Mutating a nanobody against a Bacillus XRE family transcriptional regulator

The target was an XRE family transcriptional regulator from Bacillus, possibly a single domain of it: MMVLDTEKVKILRTNLGYSQSYVAEKIGYRNKSIYCNLELGNRQPSITKLVKLAKFLNVTTEEILKESV

The starting nanobody, numbered sequentially along its chain, was: QVQLQQSGGGLVQAGGSLRLSCAASGRTSGIVLSGWFRQAPGKEREFVGGIGRSTGRTTYADSVRGRFTISRDDAKATVYLQMNSLKPEDTAVYYCATLIIVRSGGRLIGINIWGQGTQVTVSS

A model of the two together, with the target as the first chain:
Amino acid sequence: MMVLDTEKVKILRTNLGYSQSYVAEKIGYRNKSIYCNLELGNRQPSITKLVKLAKFLNVTTEEILKESV
Amino acid sequence: QVQLQQSGGGLVQAGGSLRLSCAASGRTSGIVLSGWFRQAPGKEREFVGGIGRSTGRTTYADSVRGRFTISRDDAKATVYLQMNSLKPEDTAVYYCATLIIVRSGGRLIGINIWGQGTQVTVSS
Repeated sequence: MMVLDTEKVKILRTNLGYSQSYVAEKIGYRNKSIYCNLELGNRQPSITKLVKLAKFLNVTTEEILKESV
Repeated sequence: QVQLQQSGGGLVQAGGSLRLSCAASGRTSGIVLSGWFRQAPGKEREFVGGIGRSTGRTTYADSVRGRFTISRDDAKATVYLQMNSLKPEDTAVYYCATLIIVRSGGRLIGINIWGQGTQVTVSS
């Protein structure tokens, strides 16, 4: 089972200088807290949001997924 | 283990163009993003633009969008910054950088490798 690699997403976002609020806005969340829960691992993105997130971070979807153990 | 060598800066008149180069050597596996930052005297270093290693997708700061273009030559392991329509406010030391992500002890660690910096001066 593949889940969002939250450590890697955080590294990528902070490297680009983006706040969580900014990323949430750009990938189409109306509420920053929804995105915050993605980075905490409390929520998984839909396929549509995963694709938008990967594009925004300049990576592939595969690069921000990991195996769930 | 990755070194970045920059070239291409200098003095140019407003409205002019410059092209910066950033050649990577050493172990380049693990590079995820490459990019350009700049720092004017007395200011914090700011993001200029970046390129994804796997995707080739580019992102730019609002202040340079439409004027600056990032490209790469994979055979030479080199990333370029083409700067057009330069303004005096673009005057800064420009740094190339790569983000390397490695797993150490079961955790991911992001490592930024920086070039030596090159001065760009835009006269009015």

All structures and outcomes described here were predicted by computation, and none was measured.

The first variant combined S54H in the nanobody's CDR2 with R107H in CDR3, and predicted binding was essentially unchanged from the starting design, which remained the reference. Ser54 had hydrogen bonded to the target's Glu63, whereas His54 rested against it. Position 107 only grazed the target's Glu7 with either side chain. The serine's hydrogen bond therefore appeared replaceable.

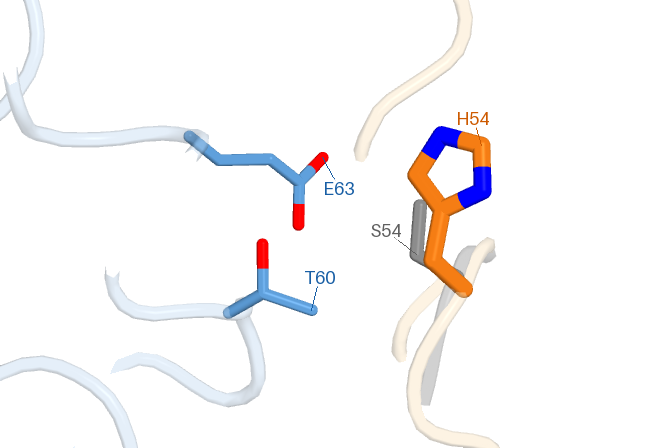
S54H near the target's Thr60 and Glu63, with the old side chain gray, the new one orange and target residues blue. In every panel, a dashed line is a polar contact in that particular model; the text counts only contacts that most of the models share.

G50E and G52P, both in CDR2, were predicted to weaken binding. Each glycine had lain at the edge of contact with the target's Asn58, and the variant could not be placed reliably. Proline restricts the backbone and glutamate is costly to bury, so either might have disturbed this part of the nanobody.

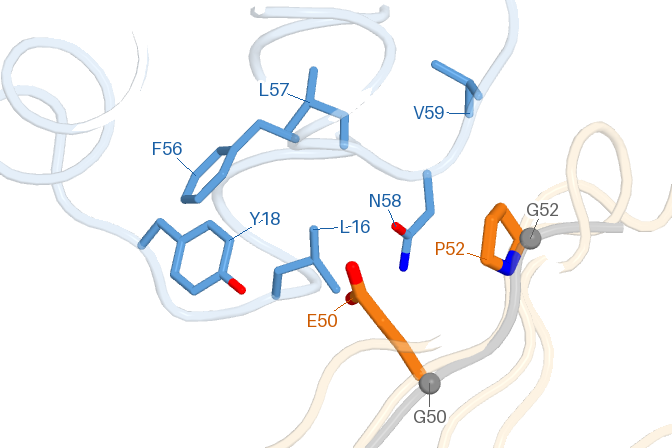
G50E and G52P laid onto the reference pose, near the target's Leu16, Leu57 and Asn58.

Pairing S54L with G110M in CDR3 brought a large predicted loss, and the binding geometry became uncertain. Leucine could not reproduce the hydrogen bond from Ser54 to the target's Glu63, but histidine had been tolerated without it. Suspicion thus also fell on methionine, which added bulk where Gly110 had skimmed the target's Ile11.

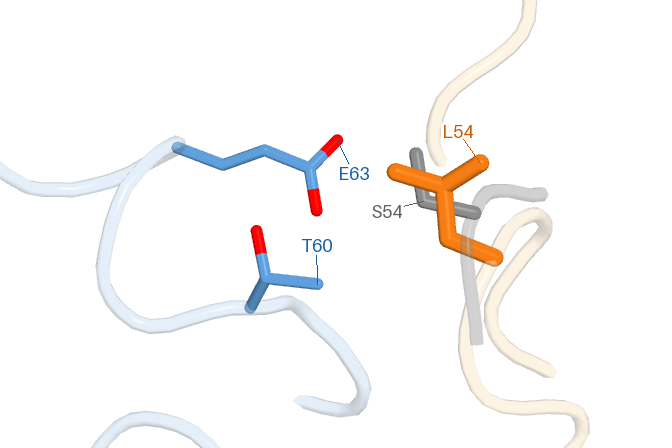
S54L beside the target's Thr60 and Glu63.

With T55L and R57D in CDR2, the modelled interface deteriorated. Thr55 had hydrogen bonded to the backbone of the target's Asn58 and packed against Asn58, Val59 and Thr60. Arg57 had bonded to the backbone of the target's Lys55. No dependable pose remained, plausibly because neither leucine nor aspartate has a side chain suited to donating a hydrogen bond to a backbone carbonyl.

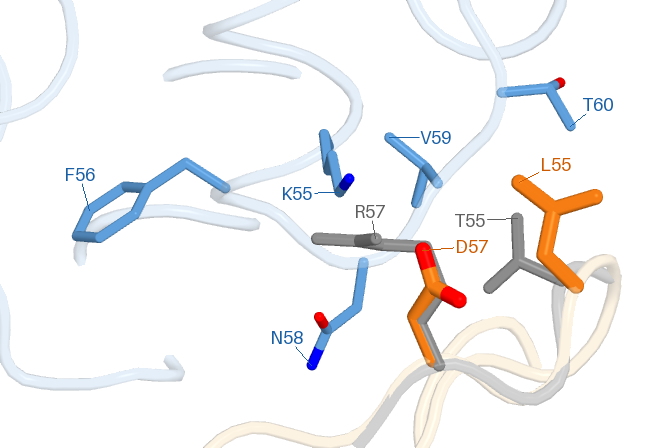
T55L and R57D beside the target's Lys55, Asn58, Val59 and Thr60.

G52R, together with I100L and I109T in CDR3, was predicted to diminish binding sharply. The original residues had contributed little direct contact: Gly52 brushed the target's Asn58, Ile109 brushed its Ile11, and Ile100 had no steady partner. Lost contacts hardly explained why the pose became unreliable, although crowding by arginine or a change in CDR3 shape might have.

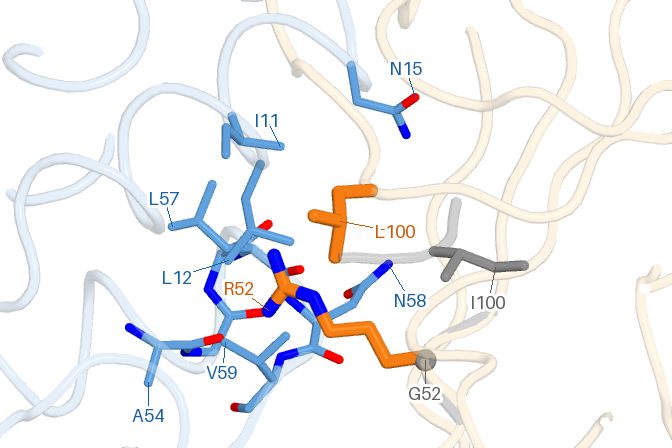
G52R and I100L laid onto the reference pose, near the target's Ile11, Asn15 and Asn58.

A predicted loss followed S54F and the CDR3 mutation L108D, with no well-defined complex. Phenylalanine removed the hydroxyl that had bonded to the target's Glu63. Leu108 had lain against the target's Glu7 and Lys8, and aspartate offered less packing surface while bringing a negative charge toward Glu7, which may have repelled it.

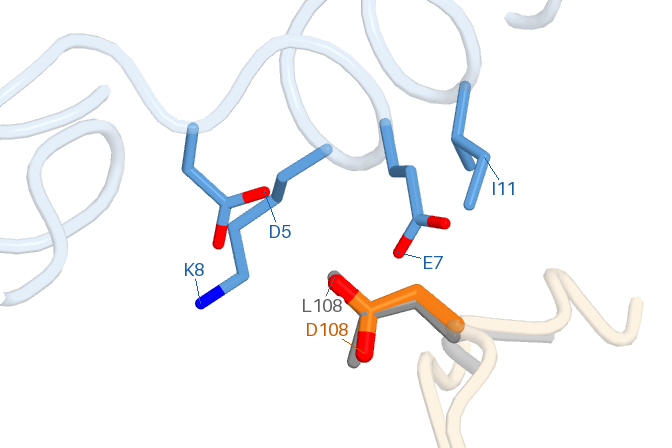
L108D among the target's Asp5, Glu7, Lys8 and Ile11.

The combination of L33I in CDR1 with G52A and T59S in CDR2 was predicted to weaken binding. Leu33 had packed against the target's Leu12 and Leu16, while Thr59 had hydrogen bonded to its Asn58, close to Gly52. Although each mutation was chemically modest, the variant lacked a convincing pose. Altered branching at 33 or an added methyl group at 52 could have spoiled a close fit.

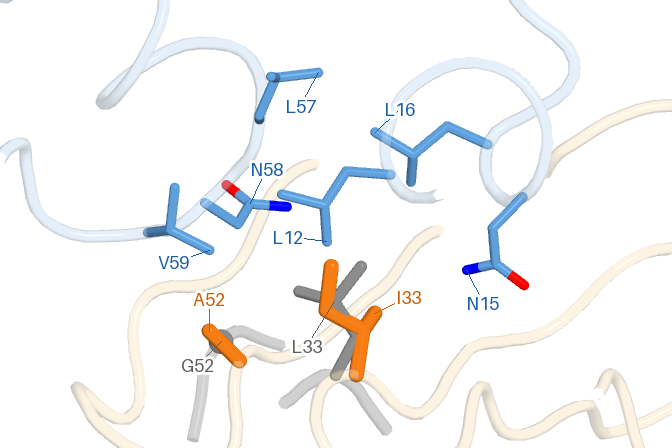
L33I and G52A near the target's Leu12, Leu16 and Asn58.

The modelled interface also deteriorated with L33A, L108R and G110D, and the nanobody's placement was left in doubt. Alanine was probably too short to cover the target's Leu12 and Leu16 as Leu33 had. The other mutations put charges where Leu108 had met the target's Glu7 and Lys8 and where Gly110 had approached its Ile11.

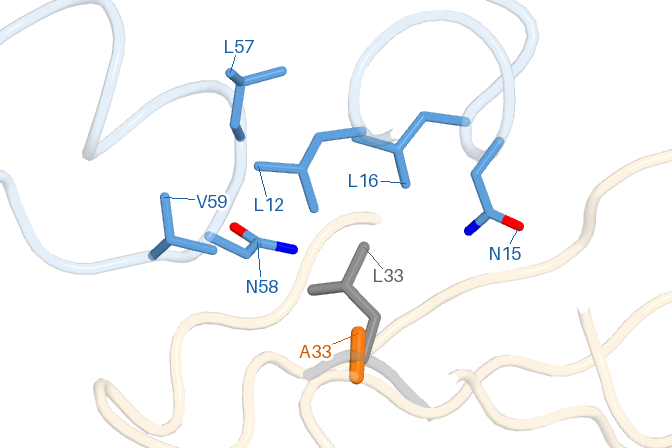
L33A laid onto the reference pose, facing the target's Leu12, Asn15 and Leu16.

L99T and I101W, both in CDR3, were predicted to diminish binding. Leu99 had packed against the target's Ile11 and Asn15, and Ile101 against its Lys8 and Ile11, so together they had covered a hydrophobic spot on a helix. No trustworthy pose emerged. Threonine may have been too short and polar for that surface, or tryptophan too bulky.

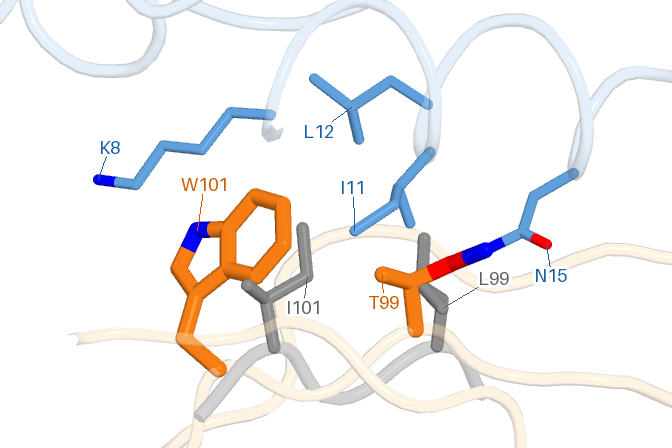
L99T and I101W along the target's Lys8, Ile11, Leu12 and Asn15.

For G50A and T58A in CDR2, the predicted loss was large. Both original residues had made only glancing contact with the target's Asn58, and the variant gave no clear arrangement to inspect. The contacts did not account for so great an effect.

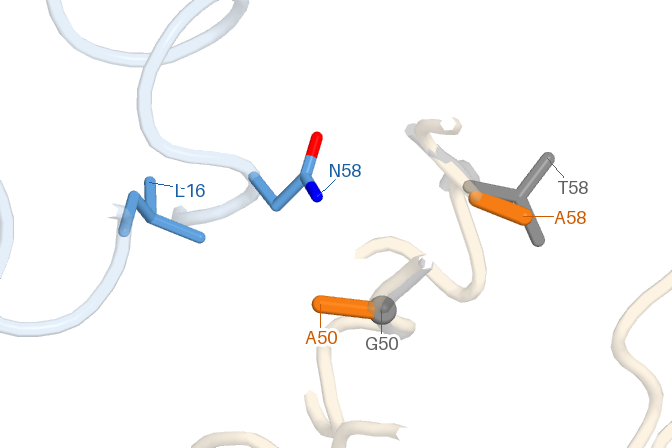
G50A and T58A laid onto the reference pose, near the target's Leu16 and Asn58.

G52Y with L108V was predicted to weaken binding, again leaving the pose unresolved. Tyrosine placed a large ring where glycine had sat near the target's Asn58, and valine shortened the side chain that had reached its Glu7 and Lys8. Every replacement of Gly52 had accompanied a loss, suggesting a need for glycine, though none was tested alone.

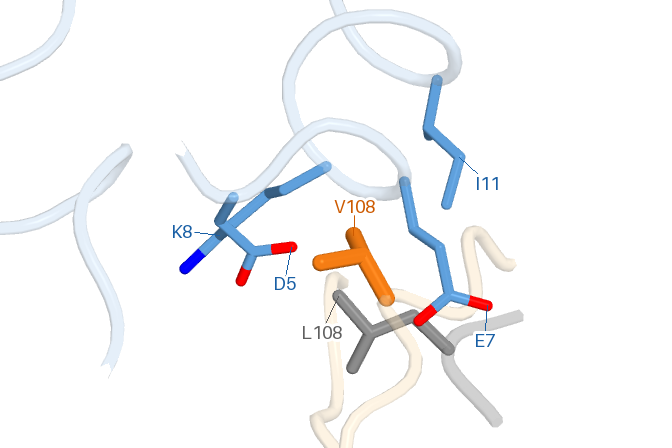
L108V laid onto the reference pose, near the target's Glu7, Lys8 and Ile11.

L33R and T55S were predicted to boost binding greatly, and this variant became the reference. Leu33 had offered only hydrophobic packing. Arg33 still packed against the target's Leu16, but also hydrogen bonded to the backbone of Leu12 and Leu57 and to Asn15 and Asn58. Its long stem and polar tip apparently suited a hydrophobic patch bordered by hydrogen bond acceptors. Ser55 kept the bond to the target's Asn58 backbone, with its packing reduced to Val59.

Elsewhere, the nanobody's Thr59 gained a hydrogen bond to the target's Lys55 backbone, its Asp62 formed a salt bridge with the target's Lys26, and its Leu108 backbone bonded to the target's Glu7. The bond from Ser54 to the target's Glu63 disappeared. The new contacts pointed toward arginine as the main contributor, but the two mutations were not separated.

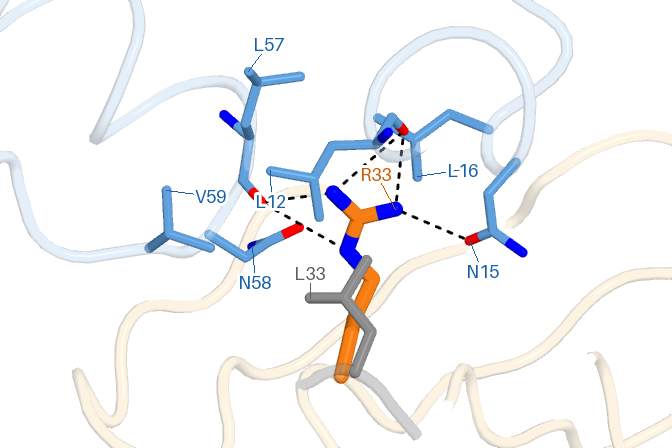
L33R among the target's Leu12, Asn15, Leu16, Leu57 and Asn58.

Adding G50V and L108H produced a further predicted gain, and both were carried into the new reference. His108 retained the backbone bond to the target's Glu7 and the packing against Glu7 and Lys8, while adding a hydrogen bond to Asp5. Val50 lightly touched the target's Leu16 and Asn58, giving up a backbone bond that Gly50 had made to Asn58. Position 50 evidently had room for a side chain in this setting.

Nearby, Arg33 gained packing against the target's Leu12 and traded its hydrogen bond to Asn58 for packing. The framework residue Phe47 no longer packed against the target's Leu16, and Thr59 lost its bond to the target's Lys55. With contacts shifting both ways, neither mutation could be credited alone.

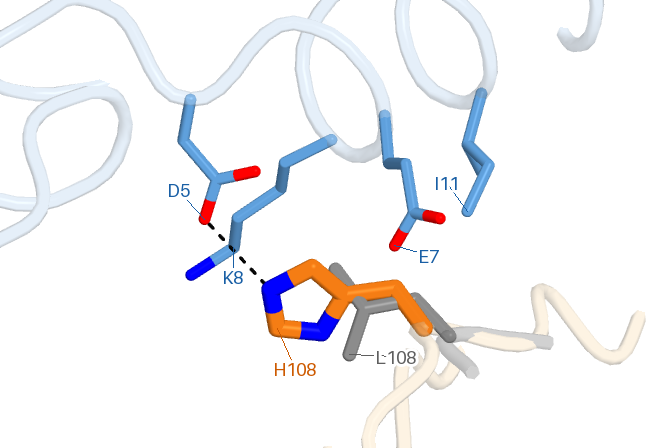
L108H beside the target's Asp5, Glu7 and Lys8.

Reverting three positions through R33L, S55T and H108L was predicted to diminish binding severely. The variant, now the starting sequence plus G50V, had no reliable pose. Leucine could not supply the hydrogen bonds from Arg33 to the target's Leu12, Asn15 and Leu57, or from His108 to its Asp5, although Thr55 retained a hydroxyl. Val50 by itself was insufficient to preserve the predicted gains.

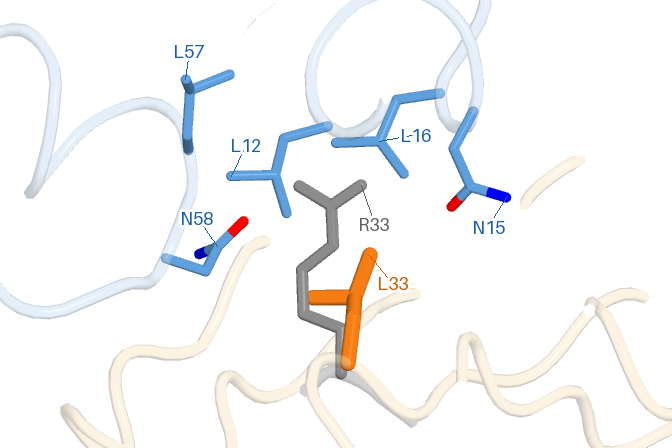
R33L laid onto the reference pose, facing the target's Leu12, Asn15, Leu57 and Asn58.

With R33L and L99S, the modelled interface deteriorated markedly and its geometry was uncertain. Both positions had contacted the target's Asn15, Arg33 by hydrogen bonding and Leu99 by packing. Serine was also a poor substitute for leucine against the target's Ile11. The variant probably lost polar and hydrophobic support on the same helix.

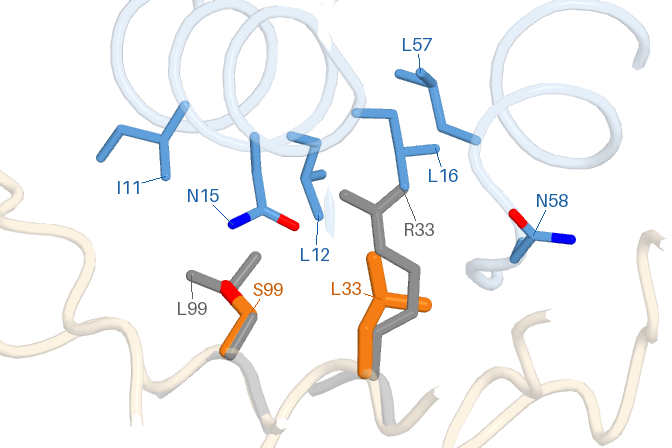
R33L and L99S laid onto the reference pose, near the target's Ile11, Leu12 and Asn15.

R33I and H108I likewise gave a large predicted loss and no credible placement. Isoleucine had no polar group to replace the bonds made by Arg33 around the target's Leu12, Asn15 and Leu57, or by His108 to its Asp5. Each removal of Arg33 had now coincided with a steep decline despite differing companion mutations, supporting the inference that it anchored the interface.

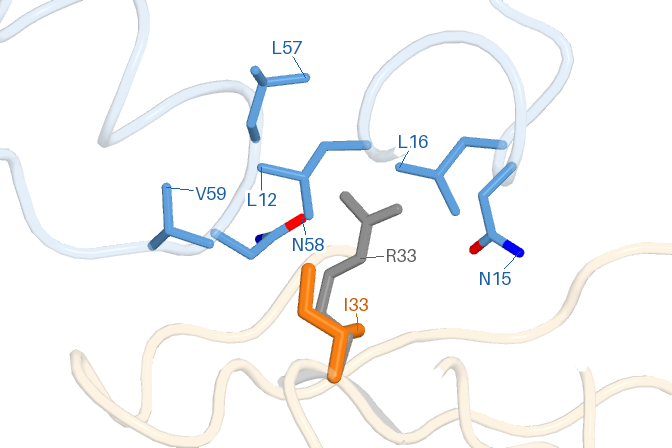
R33I laid onto the reference pose, facing the target's Leu12, Asn15, Leu16 and Leu57.

S54R, G106I and H108L were predicted to strengthen binding, and the variant replaced the reference. Ser54 had by then only skirted the target's Thr60 and Glu63, whereas Arg54 packed against Glu63, perhaps helped by their opposite charges. In CDR3, Ile106 lightly touched the target's Glu7, where glycine had made no steady contact. Leu108 gave up the bond to the target's Asp5 but kept the backbone bond to Glu7 and the packing against Glu7 and Lys8. The Asp5 bond was thus dispensable in this combination, although the source of the gain was not isolated.

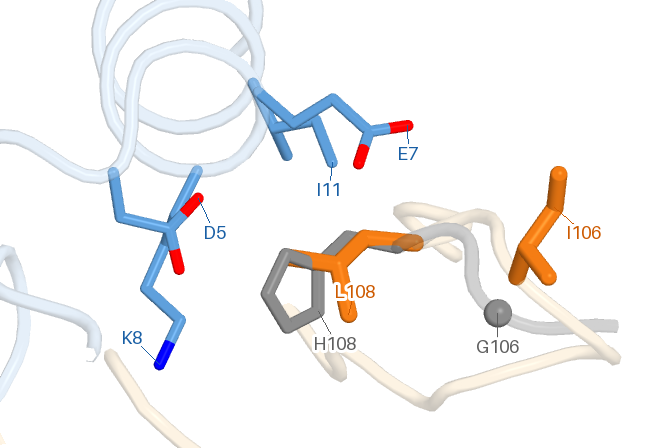
H108L and G106I near the target's Asp5, Glu7, Lys8 and Ile11.

This variant was the best overall, with a confidently modelled interface and predicted binding far better than at the start. It carried L33R, G50V, S54R, T55S and G106I, and its sequence was: QVQLQQSGGGLVQAGGSLRLSCAASGRTSGIVRSGWFRQAPGKEREFVGVIGRRSGRTTYADSVRGRFTISRDDAKATVYLQMNSLKPEDTAVYYCATLIIVRSGIRLIGINIWGQGTQVTVSS

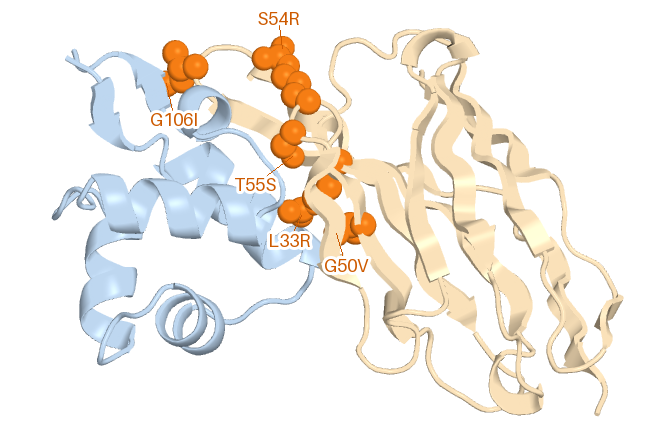
The final complex, with the target pale blue, the nanobody pale orange and side chains that differ from the start as orange spheres.

For this target, the predictions most clearly favored arginine at nanobody position 33, packing against the target's Leu12 and Leu16 while hydrogen bonding to Asn15 and the backbone of Leu12 and Leu57. Along the same helix, they favored aliphatic Leu99 and Ile101 over the target's Ile11, and leucine or histidine at 108 against its Glu7 and Lys8. In the final model, Arg107 also formed a salt bridge with the target's Glu7, and Asn112 hydrogen bonded to its Asn15.

At the target's loop around Asn58, the predictions favored small hydroxyl side chains at nanobody positions 55 and 59, together with Arg57, which bonded to the target's Val59 backbone in the final model. Val50 was accommodated, and Arg54 suited the acidic Glu63. They disfavored purely hydrophobic residues at 33, replacement of Gly52 or Gly110, small polar residues at 99, tryptophan at 101, and acidic residues at 50, 57 or 108. Because the mutations were always made in groups, these preferences remain inferences about individual positions.